A binder to this actinomycete deazaflavin-dependent oxidoreductase, of the nitroreductase family, faces a chemically mixed site. Helices rich in leucine, valine and alanine offer a nonpolar surface, while nearby arginines and loop backbones need polar partners if they are taken out of water.

Target sequence: MNAVTVTRPPAAVVRLLNPAVLAALRTPLGGPLGRSVLVLRFTGRRTGRRYRVPVTAHRWDDGLMVLTSAPWRVTFRGGRDVDVTFEGRTTPMRGVLVEYARTVAETYAKRIEELGPEQAQRRLGLKFAAGRTPTVDELVAAVEREHLSVLWLKPR

The starting design is a 65-residue minibinder with three helices and an acidic tail: MSFEELFEFLKEEVEESIEENGDEFSEEAQRAALRTIEYFAKKGDAEAFVEFLNFMSDDEDEDDF

This is the structural model for those sequences.
Amino acid sequence: MNAVTVTRPPAAVVRLLNPAVLAALRTPLGGPLGRSVLVLRFTGRRTGRRYRVPVTAHRWDDGLMVLTSAPWRVTFRGGRDVDVTFEGRTTPMRGVLVEYARTVAETYAKRIEELGPEQAQRRLGLKFAAGRTPTVDELVAAVEREHLSVLWLKPR
Amino acid sequence: MSFEELFEFLKEEVEESIEENGDEFSEEAQRAALRTIEYFAKKGDAEAFVEFLNFMSDDEDEDDF
């Protein structure tokens, strides 16, 4: 039994909803989202396609932090420049992906403790099989299985 | 209220997309999208809604990252 799993919605639902979210973020109605959601803006390495990825922003030190297991995360291995739209401003930043399992697990554990287990499941896209805060070792297993990661974003 | 207005805006955008391009999506997907908006509107948790989406379509080319 896996103590921690990642919640993943059907792709068709995401394709219907994402344009609406991006549209909302361009209007004053997106103000409540704009305090907690950033948009990553980067181009595809092979195609040059422009990607616009809304994700929950976590404040960290003098920058921003993203917790994710999404496929696009790999573009930040070894560090990559990225434009970040947050709170109505687009800022050039450097994104560095952290994948080391214990470091990622401890970062998730700290955030889970801050939110409490019920809210953490919703805000981090996780499910806890026992309905309680997972241990760090359980999170290490989840990092390795589900490819959880931390993306650090610092101003350039 | 900005959360209520936000989710009503989201619902209208999806309904318009369904009217214009509904044939590209199954009826199940259309209903699931609207129920998802309704669910998070009742929770009042726009952050959880965005994290739930956690998106990139399965038909995206992973080699492009």
């Amino acid at each position: 039994m896996n103590a921690v799993t990642v919640t993943r919605p059907p792709a068709a639902v995401v394709r219907l909803l994402n344009p609406a979210v991006l549209a909302a973020l361009r209007t004053p109605l997106g103000g409540p989202l704009g305090r907690s959601v950033l948009v990553l803006r980067f181009t595809g390495r092979r195609t040059g396609r422009r990607y616009r990825v809304p994700v929950t922003a976590h404040r960290w030190d003098d920058g921003l932090m993203v917790l994710t297991s999404a496929p696009w995360r790999v573009t930040f291995r070894g560090g990559r420049d990225v434009d970040v739209t947050f709170e109505g401003r687009t800022t050039p930043m450097r994104g560095v992906l952290v994948e080391y399992a214990r470091t990622v697990a401890e970062t998730y554990a700290k955030r889970i403790e801050e939110l409490g287990p019920e809210q953490a499941q919703r805000r981090l896209g996780l499910k806890f099989a026992a309905g309680r805060t997972p241990t760090v070792d359980e999170l290490v297993a989840a990092v390795e299985r589900e490819h959880l990661s931390v993306l650090w974003l610092k101003p350039r | 209220m900005s959360f209520e207005e936000l989710f009503e805006f989201l619902k209208e955008e999806v309904e318009e997309s369904i009217e214009e391009n509904g044939d590209e999506f199954s009826e199940e997907a259309q209903r699931a999208a609207l129920r998802t908006i309704e669910y998070f509107a009742k929770k009042g948790d726009a952050e959880a809604f965005v994290e739930f989406l956690n998106f990139m379509s399965d038909d995206e080319d992973e080699d492009d990252f």

Each trial applies several changes to the incumbent, the best design so far. All structures and outcomes are computed, by assessing predicted interfaces, and none is measured.

## Trial 1

A32P/S57N/D64E/F65Y is predicted to be deleterious. The binder's Asp64 hydrogen-bonds to the target's loop from Arg45 to Thr47 and to its Tyr51, whereas the longer glutamate keeps only Tyr51. The binder's Phe65 sits among target Phe42, Tyr51, Pro71 and Trp72, of which tyrosine retains just Pro71. The tail loosens, but a proline in helix 2 could also explain the result.

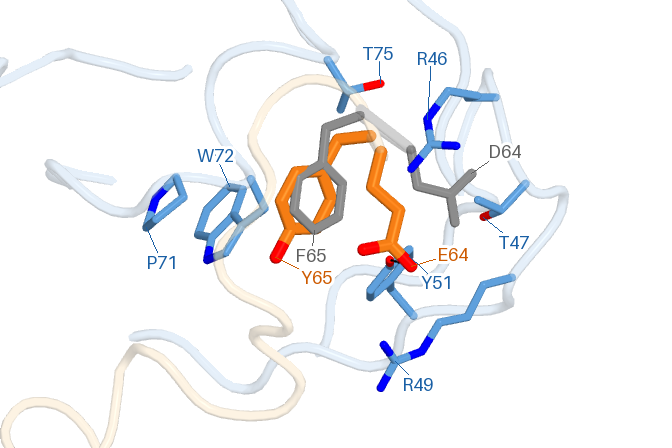
D64E/F65Y near target Thr47, Tyr51, Pro71 and Trp72, with old side chains gray, new ones orange and target residues blue. Here and below, any dashes link polar atoms that lie close in one sampled model; a bond that most other predictions lack is treated as absent in the text.

## Trial 2

The prediction for A32F/A46E/E51L/D64H is strongly deleterious. The binder's Ala46 lies against target Leu33, and its replacement puts a charge beside the target's nonpolar Pro32, plausibly at a cost. Leucine at binder position 51 gives up the hydrogen bond to target Thr56, and histidine at 64 loses the aspartate's hydrogen bonds.

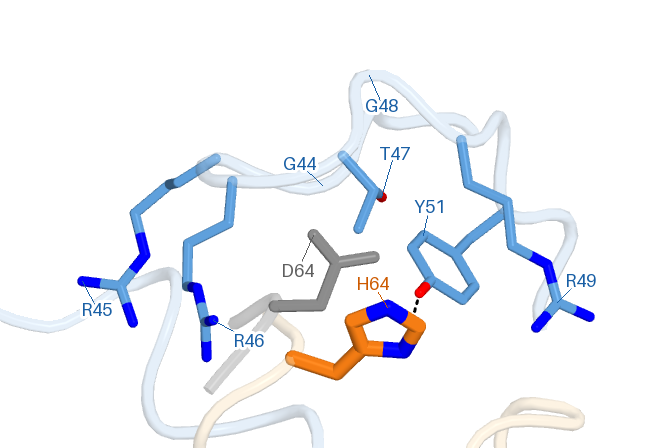
D64H beside target Arg45, Arg46, Thr47 and Tyr51.

## Trial 3

E47Q/L53I/D63Q is predicted to be neutral, so the starting design stays. Glutamine at binder position 47 replaces the salt bridge to target Arg123 with a hydrogen bond, suggesting that the charge is dispensable. Isoleucine at 53 keeps target Leu17 and adds Val21.

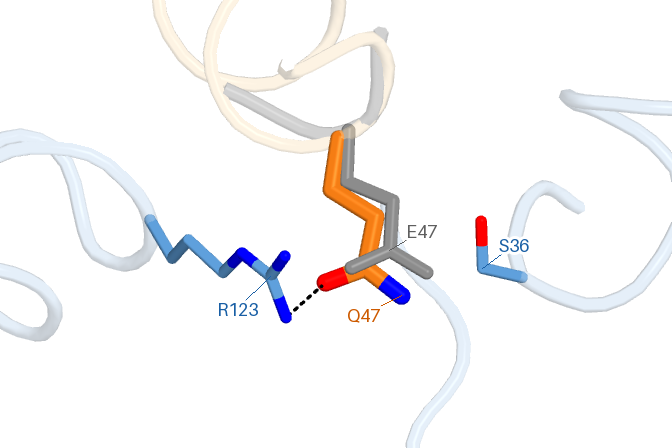
E47Q with target Ser36 and Arg123.

## Trial 4

Together, F25M/D45E/A48S/D64S are predicted to be deleterious. Lengthening the binder's Asp45 loses salt bridges to target Arg122 and Arg123, although the charge is unchanged. Methionine at 25 lets go of target Arg15, and serine at 64 holds only a backbone hydrogen bond to target Thr47. The costs of these losses cannot be separated.

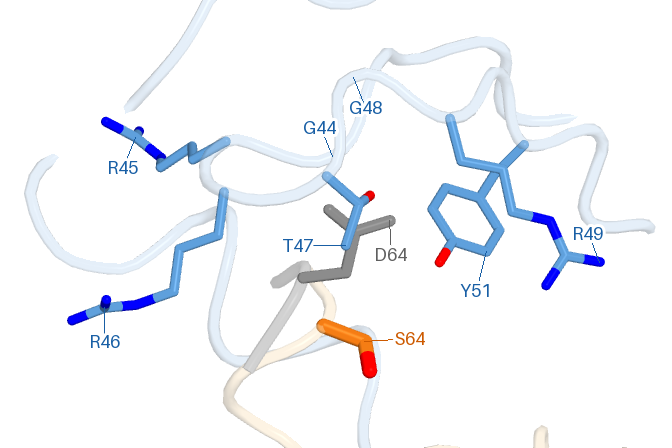
D64S beside the target loop from Gly44 to Tyr51.

## Trial 5

S2A/F9D/D58I is predicted to be deleterious. The binder's Phe9, in helix 1, covers target Ala23, Ala24 and Leu29, while aspartate only grazes Leu29. Binder positions 2 and 58 make no lasting contact before or after, so lost nonpolar cover is the likeliest cause.

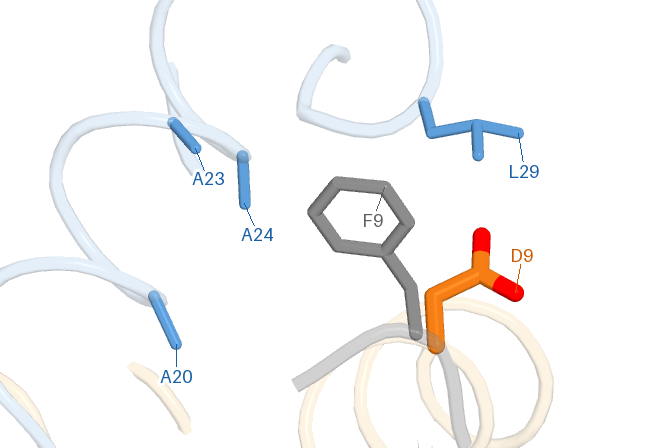
F9D facing target Ala23, Ala24 and Leu29.

## Trial 6

V50I/E51A/F52Y/M56P is predicted to be strongly beneficial, and all four changes enter the incumbent. In helix 3, isoleucine at 50 keeps target Val37 and shifts toward the target's Val21 and Leu33. Alanine at 51 loses the bond to target Thr56 but stays against Arg123 and Leu124, while the binder's Asn54 now bonds to that threonine's backbone. Tyrosine at 52 preserves the contacts with target Thr7 and Pro9.

Where Met56 only brushed the target, the binder's Pro56 rests on target Val14 and Ala70, and its backbone bonds to target Arg8. Closer nonpolar fit and a stiffer helix exit may both contribute, but no change is tested alone.

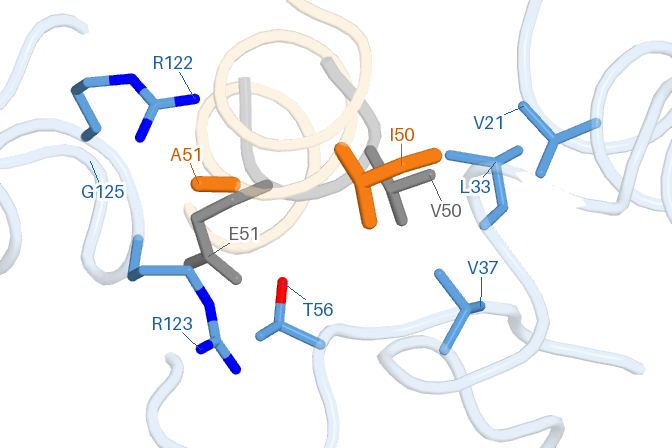
V50I/E51A among target Val21, Leu33, Val37, Thr56 and Arg123.

## Trial 7

Against the new incumbent, E13Y/E47I/A48K is predicted to be strongly deleterious. Tyrosine at 13 adds contact with target Pro19. However, isoleucine at 47 removes a salt bridge to target Arg122, and lysine at 48 brings a positive charge against that arginine. Repulsion may be to blame, and the binder's Asn54 and Phe55 also lose their hold on target Thr68.

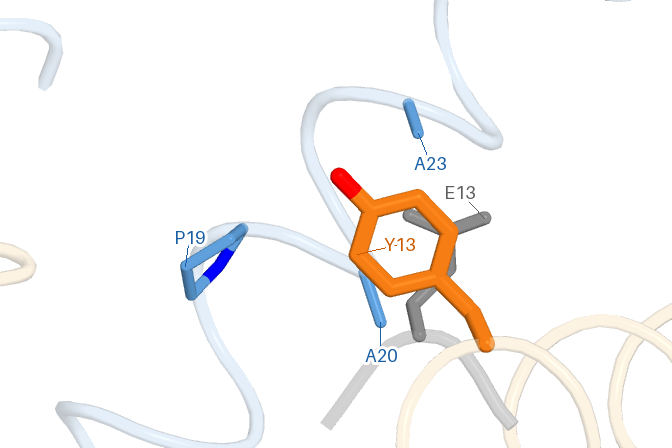
E13Y beside target Pro19, Ala20 and Ala23.

## Trial 8

E13A/L53A/S57K is predicted to be strongly deleterious. In the incumbent, Ser57 bonds to the backbone of target Pro9 and Ala11, whereas lysine lies against target Val14 and Arg15. The new alanines still touch target Ala20 and Leu17 but offer less surface. Thinner packing and a displaced loop are both reasonable explanations.

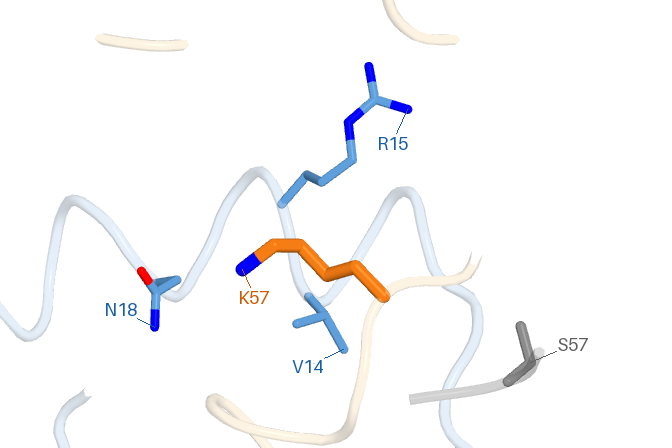
S57K near target Val14, Arg15 and Asn18, with the old binder laid onto the new pose.

## Trial 9

E47L/F55H/S57G is predicted to be beneficial and is carried forward. The binder's Phe55 offers only packing. Histidine keeps a ring against target Val6 and Thr68 and adds hydrogen bonds to target Ser69 and the Leu124 backbone, which plausibly suits this partly polar pocket. Glycine at 57 preserves the backbone bond to target Pro9, and leucine at 47 gives up a salt bridge but lies along target Ser36 and Arg123. The binder's Asp59 also gains a salt bridge to target Arg15. Credit belongs to the set.

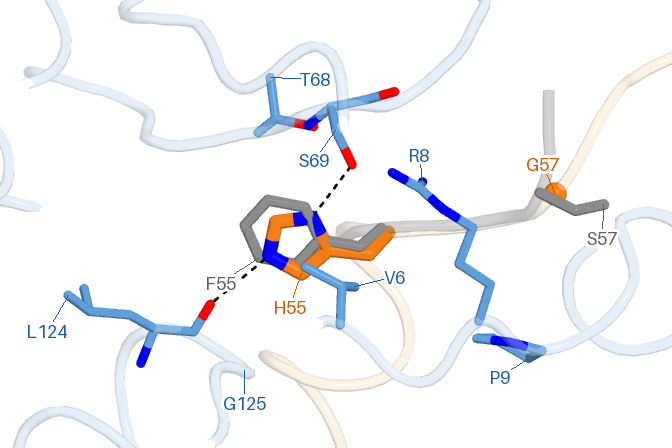
F55H/S57G with target Val6, Pro9, Thr68, Ser69 and Leu124.

## Trial 10

A strongly deleterious effect is predicted for I37A/P56A/D59N. Shortening the binder's Ile37 removes its contact with target Leu17. Alanine at 56 loses the backbone bond to target Arg8, and uncharged asparagine at 59 loses the salt bridge to target Arg15. The binder's Gly57 also releases target Pro9, suggesting that the loop's contacts depend on one another.

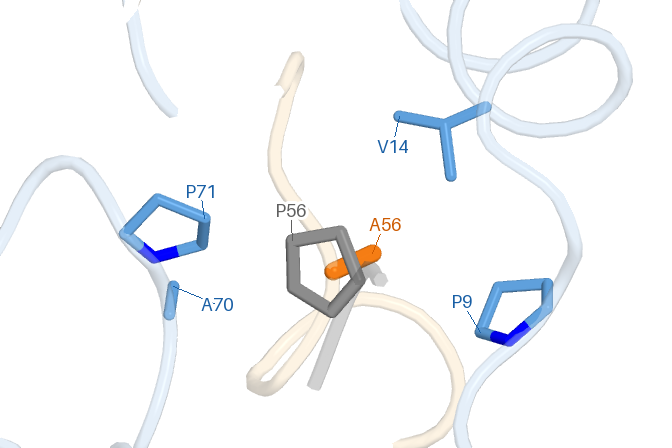
P56A near target Pro9, Val14, Ala70 and Pro71.

## Trial 11

E13L/F25Q/H55K/D64E is predicted to be strongly deleterious. The binder's Phe25 covers target Ala12, Arg15 and Leu16, while glutamine finds no stable partner. Lysine at 55 keeps the bond to target Leu124 but loses those to Ser69, and glutamate at 64 only skims its target loop. Removing the two rings may account for much of the loss.

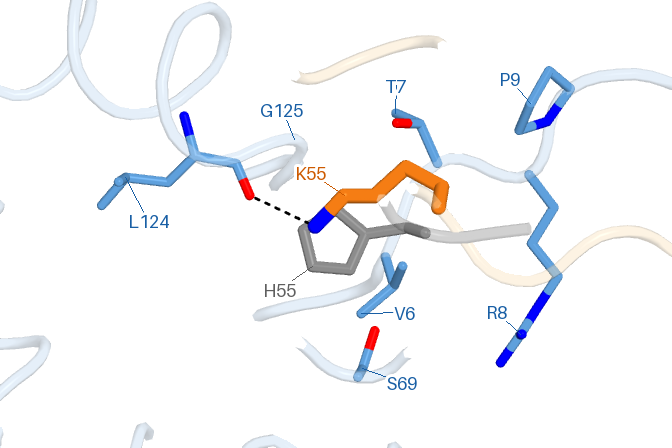
H55K among target Val6, Pro9, Ser69 and Leu124.

## Trial 12

For Q30M/Y52I/D59W, the prediction is strongly deleterious. Tryptophan at 59 reaches target Val53 and Trp72 but sacrifices the salt bridge to target Arg15. Isoleucine at 52 trades target Thr7 for Leu17, and binder position 30 stays peripheral. The new nonpolar contacts apparently do not replace what is lost.

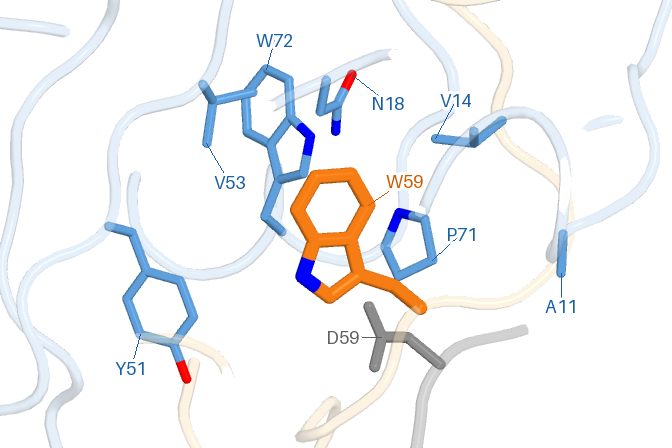
D59W near target Ala11, Val53, Pro71 and Trp72.

## Trial 13

L10V/F25Y/D64S/F65N is predicted to be neutral and is not kept. Valine at 10 and tyrosine at 25 are conservative replacements that retain target Ala20 and Leu16, respectively. The tail loses both the hydrogen bonds of Asp64 and the aromatic packing of Phe65. New contacts with target Leu29 and Leu33 may compensate, or the tail may matter less than its contacts suggest.

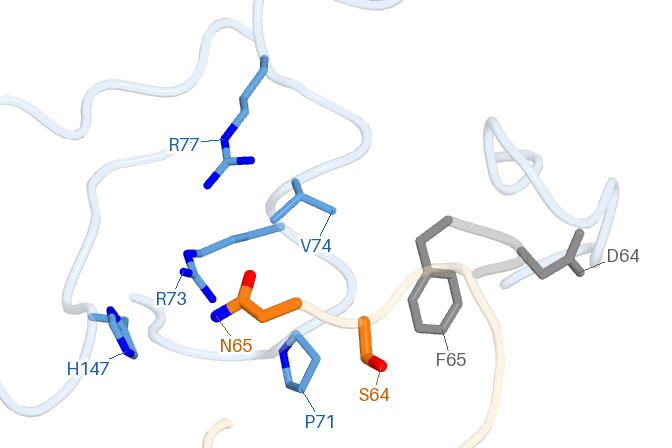
D64S/F65N near target Pro71, Val74 and His147, with the old binder laid onto the new pose.

## Trial 14

L6R/A29G/A48M/H55W is predicted to be strongly deleterious. The variant cannot be placed reliably on the target, so only the old contacts offer clues. Arginine would bring charge to where the binder's Leu6 meets target Leu29 and Leu33, tryptophan may overfill the pocket at binder position 55, and glycine may weaken helix 2.

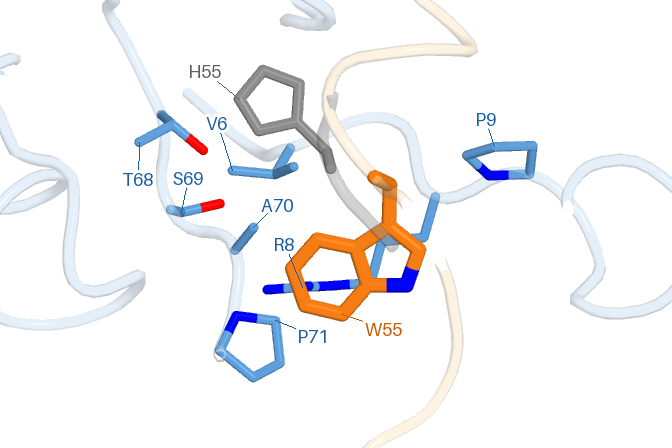
H55W with target Val6, Arg8, Thr68 and Ser69.

## Trial 15

The set E5Q/L6E/A46R/L53I is predicted to be strongly deleterious. Glutamate at 6 loses target Leu29, and both it and arginine at 46 lie against target Leu33. Isoleucine at 53 moves from target Leu17 to Val14. Since L53I appears in the neutral set of trial 3, charge on the nonpolar patch is the stronger suspect.

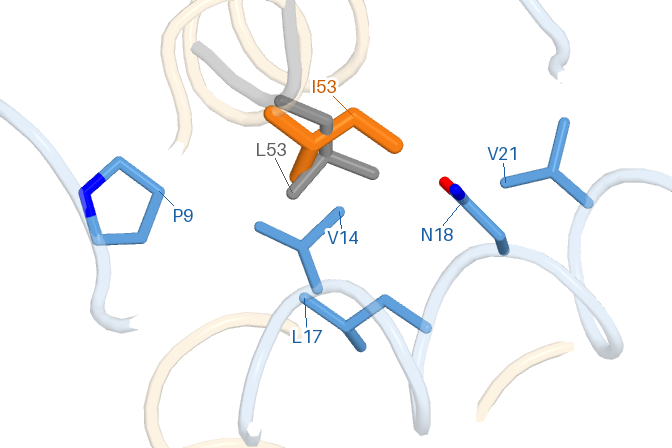
L53I near target Val14, Leu17 and Val21.

## Trial 16

M1L/L10D/A32F/A51S is predicted to be strongly deleterious. Aspartate abandons the contacts of the binder's Leu10 with target Ala20 and Val21, and the binder's Leu6 and Phe9 both leave target Leu29. Serine at 51 gains hydrogen bonds to target Thr56, Arg122 and Arg123, but these seem unable to offset a loosened helix 1.

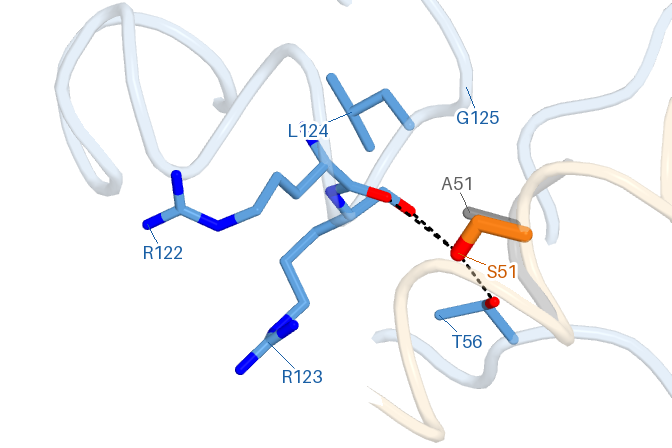
A51S beside target Thr56, Arg122 and Arg123.

## Trial 17

A29L/P56H/G57M/F65L is predicted to be strongly deleterious. Replacing the binder's Pro56 and Gly57 loses the backbone bonds to target Arg8 and Pro9, perhaps because the loop changes shape. Leucine at 29 packs more fully against target Ala12 and Val13, while leucine at 65 keeps target Trp72 but loses Phe42 and Tyr51.

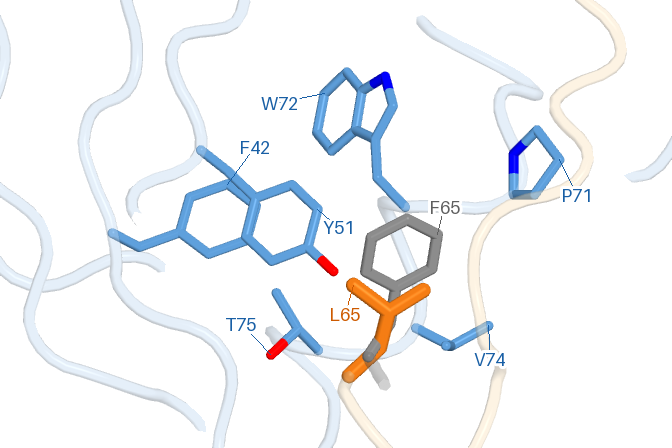
F65L among target Phe42, Tyr51, Trp72 and Thr75.

## Trial 18

The predicted effect of L6A/I50K/L53K/P56N is strongly deleterious. The binding geometry is too uncertain to assign new contacts. In the incumbent, Ile50 meets target Val21, Val37 and Val55, and the binder's Leu53 meets target Leu17. Burying lysines there is probably costly, especially with the binder's Leu6 and Pro56 also gone.

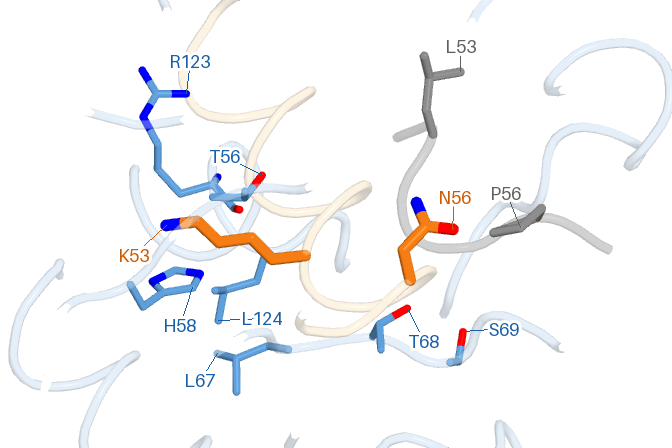
P56N/L53K near target Thr56, Thr68, Ser69 and Leu124, with the variant laid onto the earlier design's pose.

## Final design

The best design combines trials 6 and 9 as E47L/V50I/E51A/F52Y/F55H/M56P/S57G. Relative to the start, this set is predicted to be strongly beneficial, and its interface is modelled with confidence.

Final sequence: MSFEELFEFLKEEVEESIEENGDEFSEEAQRAALRTIEYFAKKGDALAFIAYLNHPGDDEDEDDF

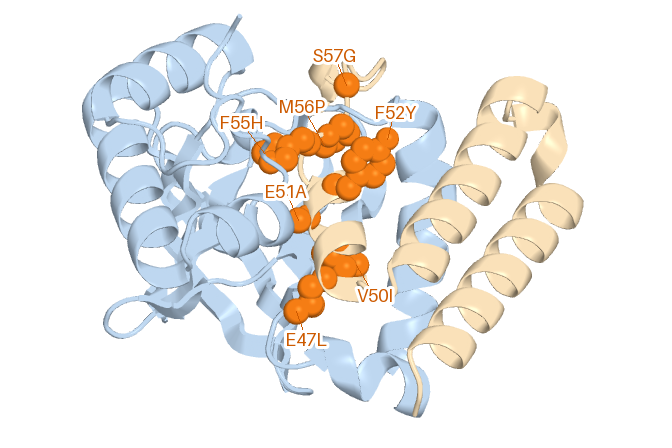
The final complex, with the target pale blue, the binder pale orange and side chains that differ from the start as orange spheres.

## What this target wants

Because changes come in groups, preferences at single positions are inferences. The predictions favor nonpolar cover over the target's helices from Leu16 to Leu33, supplied by the binder's Leu6, Phe9, Leu10, Phe25, Ile37, Phe49, Ile50 and Leu53. They also favor a small residue at binder position 51, an aromatic at 52, and a following stretch that hydrogen-bonds to the target: Asn54, a polar ring at His55, Pro56, and a small residue at 57. The binder's Asp45 and Asp59 suit target Arg122 and Arg15, respectively. Binder position 47 needs no charge, and the tail's Asp64 and Phe65 appear replaceable in at least one combination.

The predictions disfavor charges at binder positions 6, 9, 10, 46, 50 and 53, lysine beside target Arg122, trimming the large nonpolar side chains to alanine, and replacing the binder's Pro56.